# Fitting a nanobody to the helices of an Hpt domain

How can one binder cover nonpolar side chains without burying the neighboring charged and polar groups unpaired? That is the problem posed by this largely helical site on an Hpt domain-containing protein from Pseudotabrizicola.

Target sequence: MIDWQIANDLKQAIGPEVFEEVVTVFFQETDSTLNRLLGATTADAMKSELHFMKGSALNLGFSDLAQICQRLESRAEAGESDLPLAQVKTIYSASQDEFSRRRAEMIA

Starting nanobody: QVQLVESGGGLVQAGGSLRLSCAASGFTIDNGFVYWYRQAPGKEREWVAAILGGYGRIEYADSVKGRFTISRDNAKNTVYLQMNSLKPEDTAVYYCYVLNYGRYWGQGTQVTVSA

Modelled complex:
């Protein structure tokens, strides 16, 4: 669900205090993006929000979230607007829970 | 295809300045984590600076704080590293690095600071 090597490498580069601030901003931005995505009514709007969320997910190693965003972005690019967007919320929520459980164990 | 192309390196005297560019193609950098790394001969690649996410949080390694400035121009899809007060210890190949859409490194640009 999460590529922990990416998250740990980031923490080692910028330090634990800055890492926690980056994670906080990531969750805030992703919550906002998800809300816009779930309210989107056109394929263009969906594509834009999915593309942004995919990029953010890759930054922290949220691999499952990035994967679902990529698949749905491709369908939105082809003009589909009847997309199963609830799957994005489900995967994000599960990834968020896993990250929260394991981030306290990331000591290095 | 995703590409990162660094430019702006060269030979400069100590105390001088250079501005490096990292131009991205095949993806947009507006919400990516973009890093500058450098590698001196015989040493491991070391992190120098980062501009992180759409919020644009900026961080520097202690060795370059106050001398180097990272910035981003989303319209040109380019990240810059302004390097002032250069020291011989800054001599290295400088790389930009992006995790979005895979792990992509640029080809590197040589910076040489003479005493």
């Amino acid at each position: 669900m999460i590529d922990w090597q990416i998250a740990n490498d980031l923490k080692q580069a910028i330090g634990p205090e800055v890492f926690e601030e980056v994670v906080t901003v990531f969750f805030q931005e992703t919550d906002s993006t998800l809300n816009r995505l779930l309210g989107a009514t056109t394929a263009d709007a969906m594509k834009s929000e999915l593309h942004f969320m995919k990029g953010s997910a890759l930054n922290l190693g949220f691999s499952d979230l990035a994967q679902i965003c990529q698949r749905l972005e491709s369908r939105a690019e082809a003009g589909e607007s009847d997309l199963p967007l609830a799957q994005v919320k489900t995967i994000y929520s599960a990834s968020q829970d896993e990250f929260s459980r394991r981030r306290a164990e990331m000591i290095a | 295809q995703v590409q990162l192309v660094e430019s702006g390196g060269g030979l400069v005297q100590a105390g001088g300045s250079l501005r490096l560019s990292c131009a991205a193609s095949g993806f947009t950098i507006d919400n990516g984590f973009v890093y500058w790394y450098r590698q001196a001969p015989g040493k491991e690649r070391e992190w120098v600076a980062a501009i992180l996410g759409g919020y644009g949080r900026i961080e520097y390694a202690d060795s370059v704080k106050g001398r180097f400035t990272i910035s981003r121009d989303n319209a040109k899809n380019t990240v810059y590293l302004q390097m002032n007060s250069l020291k011989p210890e800054d001599t290295a190949v400088y790389y930009c690095y992006v995790l979005n859409y895979g792990r992509y490194w640029g080809q590197g640009t040589q910076v040489t600071v003479s005493a």

All structures here are computed, and each binding change reflects how a structure prediction model rates the interface, with nothing measured. Numbering is sequential along each chain and follows no antibody scheme. Every substitution is in the nanobody, and each mutant is built on and compared with the baseline, the best design so far.

## The nonpolar patch and nearby loops

Problem: CDR1's F33 lies against target L10, V22 and N59, while CDR2's G54 grazes target E29. What do F33D and G54P do?

Solution: The mutant scores below the baseline and has no reliable docking. A charge beside nonpolar groups could be costly, as could a stiffened loop.

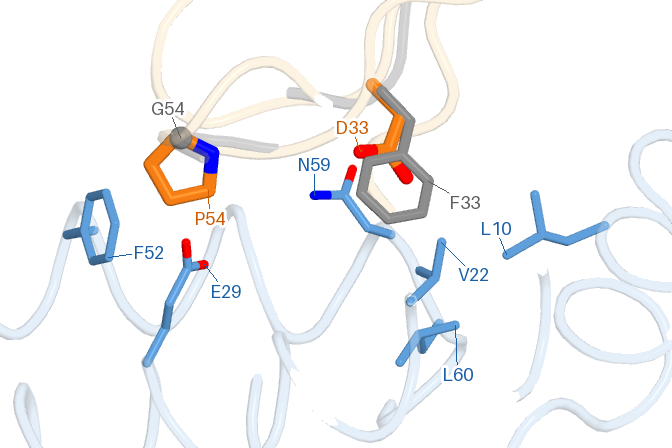
F33D and G54P overlaid on the baseline pose near target L10, V22, E29 and N59, with old side chains gray, new ones orange and target residues blue. In every panel, a dashed line is a polar contact in that particular model; the discussion ignores those that don't recur across predictions.

Problem: CDR2's L52 brushes target I14 and V22, and CDR3's N100 brushes target G55, L58 and N59. How do L52G and N100R fare?

Solution: The predicted effect is negative, and the pose is uncertain. Such light contacts explain little, though glycine may loosen CDR2 and arginine may be too long.

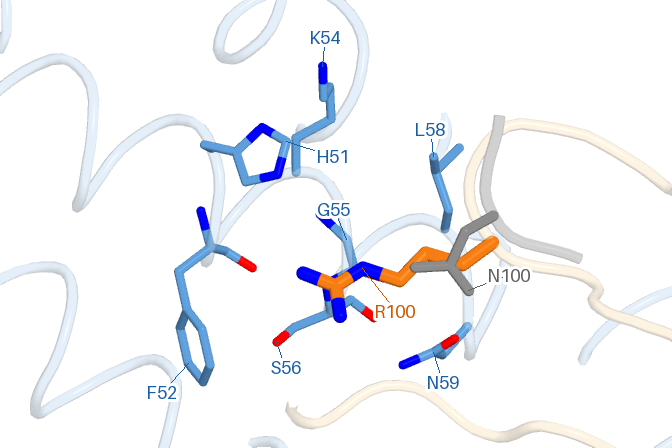
N100R overlaid on the baseline pose near target G55, L58 and N59.

Problem: F33 covers target L10 and V22, N100 skims target L58, and CDR3's Y101 rests against target K54. What follows from F33H, N100E and Y101Q?

Solution: This mutant ranks lower, with no dependable placement. Trading two large aromatics for more polar groups may cost packing, but no substitution is isolated.

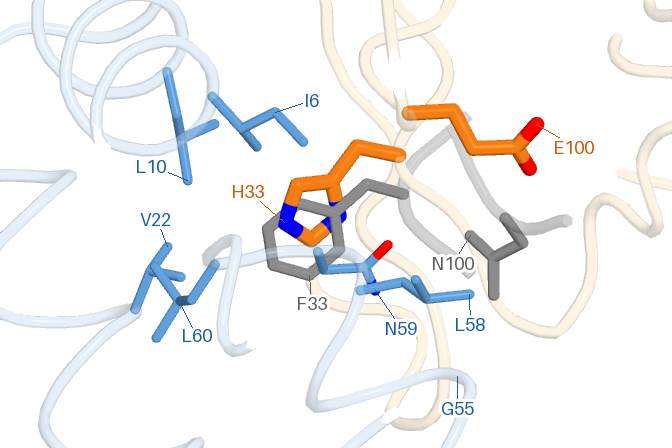
F33H and N100E near target L10, V22, L58 and N59.

Problem: What does F33W alone do to the position facing target L10, V22 and N59?

Solution: It is predicted to impair binding, and the model cannot settle on a pose. Tryptophan is still aromatic, so its extra bulk is a plausible cause.

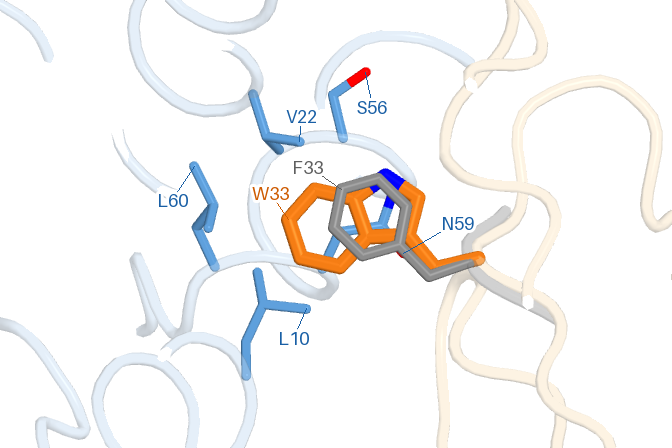
F33W overlaid on the baseline pose near target L10, V22 and N59.

## The N-terminal helix and opposite rim

Problem: CDR1's Y35 contacts target L10, Y101 meets target K54, and CDR3's R103 pairs with target D3 and touches I6. What about Y35D, Y101M and R103E?

Solution: Together they are predicted to destabilize the complex, leaving its geometry unresolved. Two new carboxylates approach an already acidic helix, so repulsion may contribute.

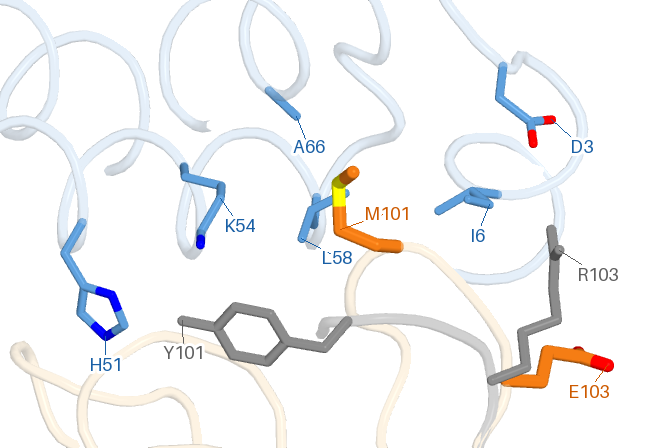
R103E and Y101M overlaid on the baseline pose near target D3, I6 and K54.

Problem: CDR2's E59 leans on target V18, and R103 forms a salt bridge with target D3. How do E59G and R103Y compare?

Solution: The pair scores below the baseline, without a trustworthy pose. Glycine offers no side chain to cover the valine and tyrosine cannot form the bridge; either could matter.

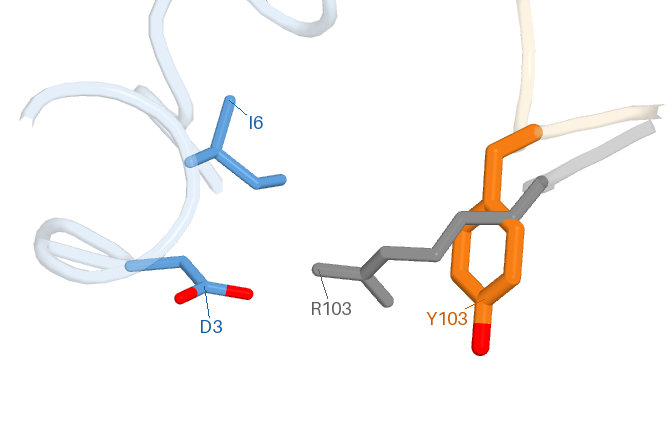
R103Y overlaid on the baseline pose near target D3 and I6.

Problem: CDR1's N31 touches target F52 and hydrogen-bonds to its backbone, while CDR3's L99 contacts target I6. What do N31T and L99N bring?

Solution: The mutant ranks higher and becomes the baseline. T31 loses the target F52 contacts but retains a backbone hydrogen bond to target N59. N99 still meets target I6 and hydrogen-bonds to target D9, as nanobody Y97 now does too. Satisfying that carboxylate may drive the gain, though T31 could contribute.

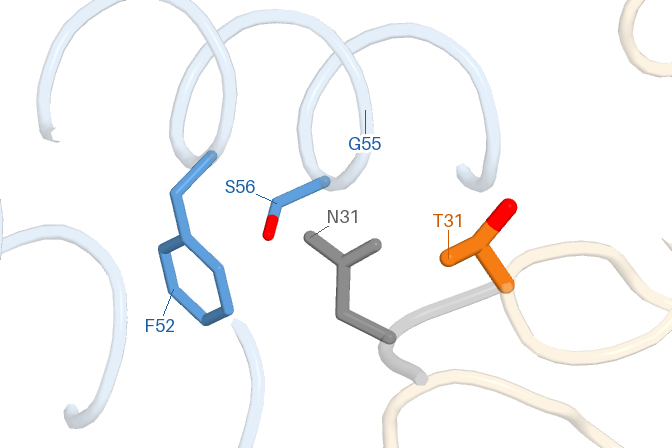
N31T near target F52, G55 and S56.

## The span between CDR2 and CDR3

Problem: F33 contacts target L10 and N59, CDR2's Y55 spans target V25, F26 and E29, and N99 bonds to target D9. What results from F33W, Y55G and N99L?

Solution: The mutant scores far below the baseline and docks unreliably. It repeats the unfavorable tryptophan, removes a broad side chain and gives up a hydrogen bond donor, costs that may add up.

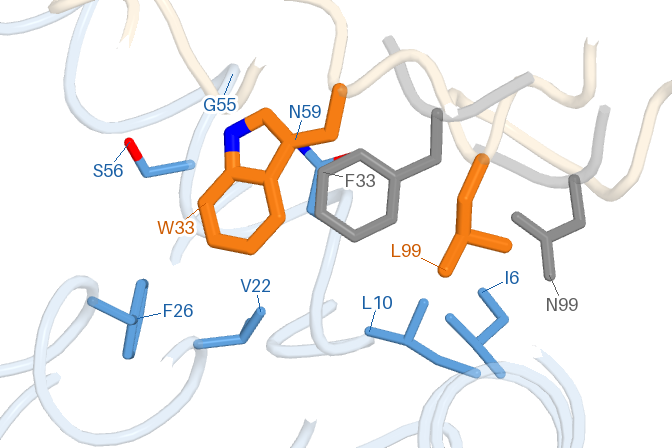
F33W and N99L near target I6, L10, V22 and N59.

Problem: CDR2's R57 pairs with target E21, N99 bonds to target D9, and Y101 now only grazes target L58. What do R57Y, N99H and Y101I do?

Solution: The predicted effect is strongly negative, with no clear pose. Tyrosine cannot replace the salt bridge, and histidine may not reproduce asparagine's bonding geometry.

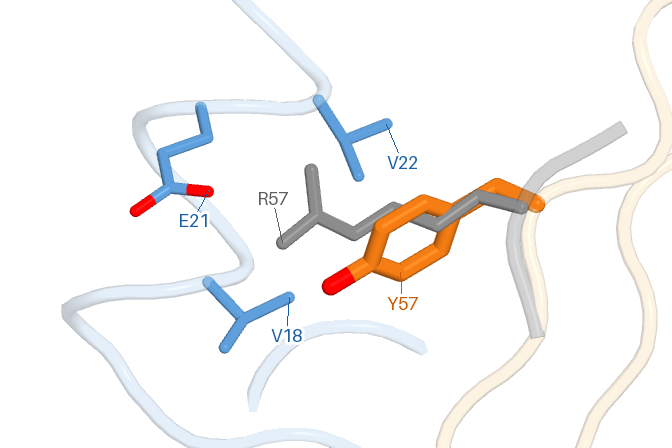
R57Y overlaid on the baseline pose near target V18, E21 and V22.

Problem: Y55 covers target V25, F26 and E29, CDR3's Y97 bonds to target D9, and R103 engages target D3 and Q5. How do Y55F, Y97W and R103L fare?

Solution: They are predicted to impair binding, and placement is doubtful. Each removes a hydroxyl or a charge near an acidic target residue, perhaps leaving carboxylates without partners.

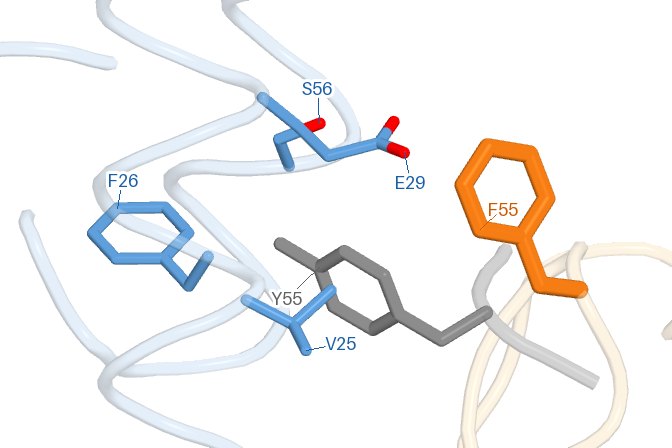
Y55F overlaid on the baseline pose near target V25, F26 and E29.

Problem: F33 and Y35 both contact target L10, Y35 also reaches target A13, and Y101 skims target L58. What follows from F33D, Y35Q and Y101Q?

Solution: This mutant ranks far lower, with no credible docking. Surrounding target L10 with a carboxylate and an amide probably suits its hydrocarbon poorly.

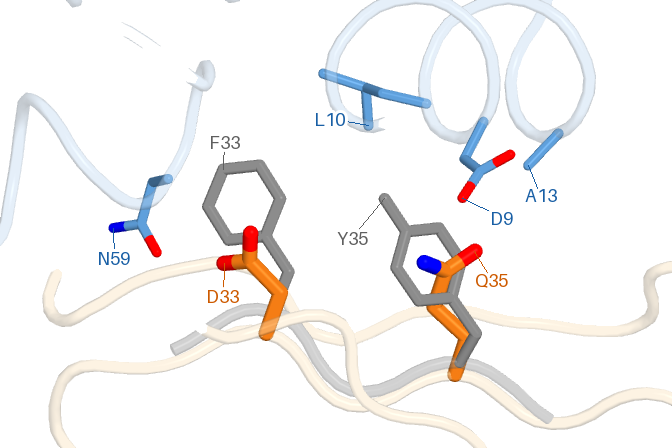
F33D and Y35Q overlaid on the baseline pose near target D9, L10 and A13.

Problem: With Y35 against target L10 and A13, and Y101 at the edge of target L58, what about Y35D and Y101W?

Solution: They are predicted to destabilize the complex greatly, and no firm pose emerges. Every mutant replacing Y35 has fared poorly, suggesting that its ring matters, although each also replaces Y101.

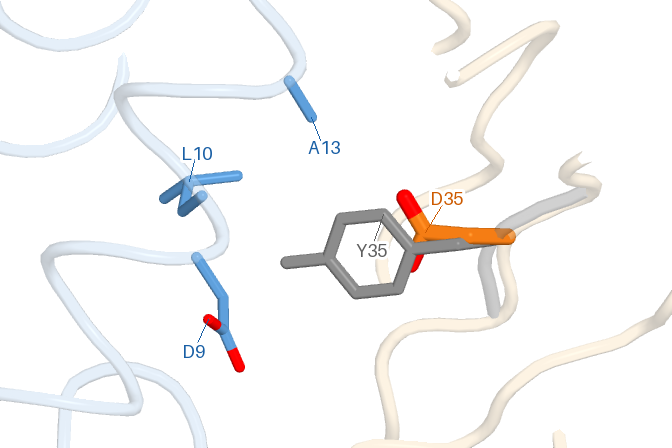
Y35D overlaid on the baseline pose near target D9, L10 and A13.

## The acidic flanks and central helix

Problem: E59 contacts target I14 and V18, Y97 bonds to target D9, and N100 engages target L58 and N59. What do E59F, Y97H and N100H change?

Solution: The mutant scores about level with the baseline, which stays. In a shifted pose, F59 lies across target V18, E21 and V22, H97 makes no lasting contact, and H100 just brushes target L58. New packing may offset the lost hydrogen bonds.

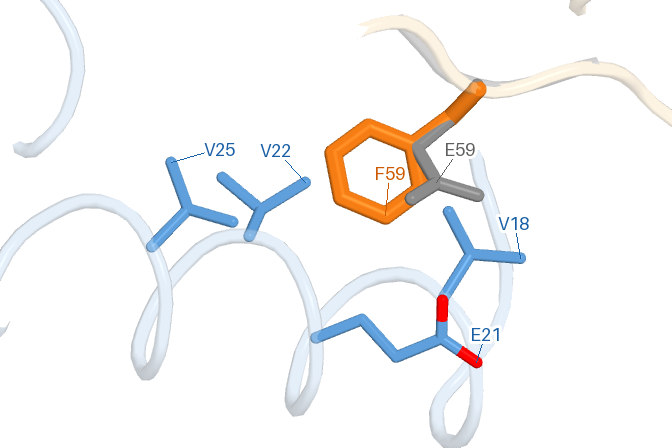
E59F near target V18, E21 and V22, with the old binder overlaid on the new pose.

Problem: Y55 rests on target V25, F26 and E29. What does Y55R do by itself?

Solution: It is predicted to improve binding and is carried forward. R55 lies against target E29 and F52 and forms a salt bridge with E29. That pairing probably outweighs the like charge of nearby target R36. Nanobody Y35 also gains a hydrogen bond to the backbone of target L10.

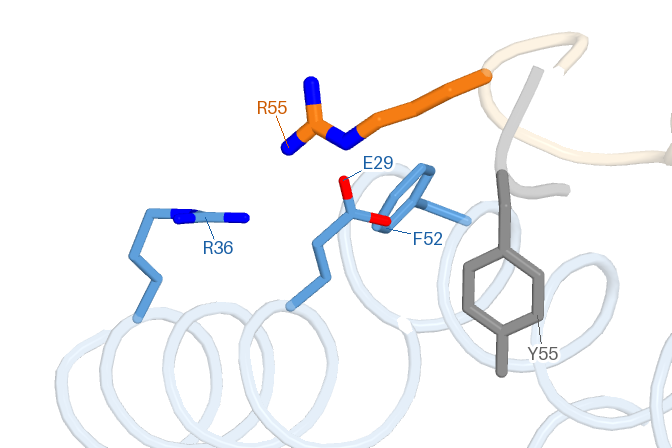
Y55R near target E29, R36 and F52, with the old binder overlaid on the new pose.

Problem: Y97 and N99 both bond to target D9, and N100 to the backbone of target L58. How do Y97L, N99F and N100M compare?

Solution: The mutant ranks lower. The pose moves: L97 grazes target A13, F99 covers target D9, L10 and A13, and M100 meets target G55. Covering D9 while removing both hydrogen bonds likely costs more than the new packing returns.

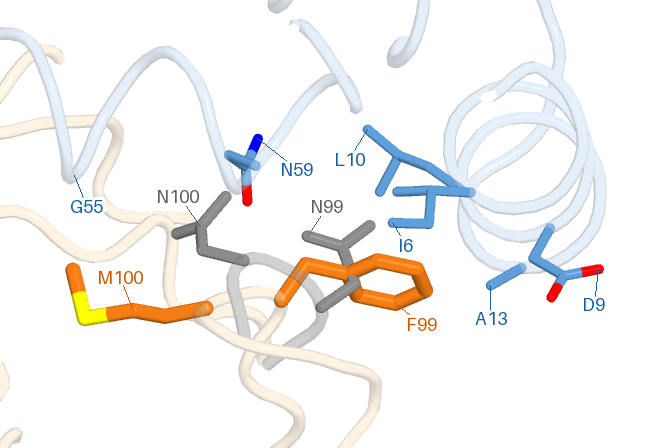
N99F and N100M near target D9, L10, A13 and G55, with the old binder overlaid on the new pose.

Problem: CDR1's D30 bonds to target H51, F33 contacts target L10, and G54 skims target F52 and G55. What do D30E, F33A and G54S bring?

Solution: This mutant scores far above the baseline and replaces it. E30 keeps the bond to target H51, and A33 only brushes target N59, while nanobody Y35 regains packing against target L10. S54 nestles against target F52 and G55, hydrogen-bonding to F52's backbone and to S56. Serine may anchor CDR2 while alanine makes room, but their contributions are not separated.

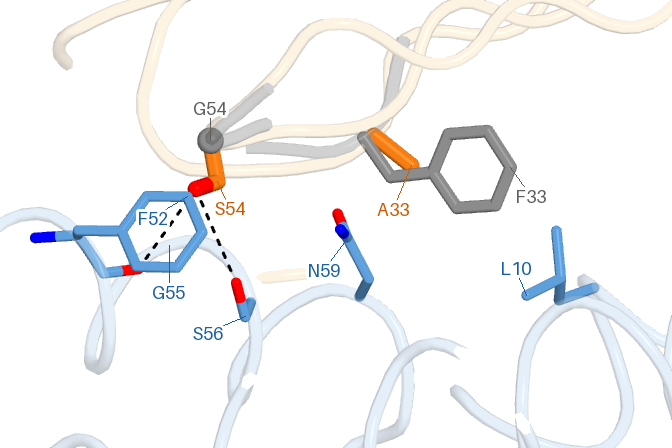
G54S and F33A near target L10, F52, G55, S56 and N59.

## What this target wants

The best design carries D30E, N31T, F33A, G54S, Y55R and L99N. It ranks far higher than the start, with a confidently predicted interface.

Final nanobody: QVQLVESGGGLVQAGGSLRLSCAASGFTIETGAVYWYRQAPGKEREWVAAILGSRGRIEYADSVKGRFTISRDNAKNTVYLQMNSLKPEDTAVYYCYVNNYGRYWGQGTQVTVSA

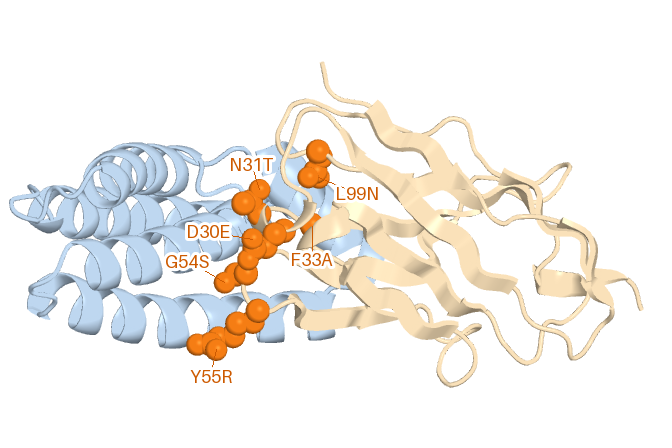
The final complex, with the target pale blue, the nanobody pale orange and side chains that differ from the start as orange spheres.

The predictions favor aromatic cover for target L10, A13 and I14, supplied by nanobody Y35 and framework W47. Around it, they favor partners for the target's carboxylates: R55 for E29, R57 for E21, and the donors Y97 and N99, joined by R103, for D9. Along the target's H51 to N59 stretch, they favor hydrogen bonding from nanobody E30, a small polar S54 and the G53 backbone. Only Y55R is an isolated gain; the others come in combinations.

The predictions disfavor tryptophan at nanobody position 33, where alanine is accommodated. They also weigh against combinations that put acidic groups beside target L10, remove the arginine salt bridges or replace the donors facing target D9 with nonpolar side chains.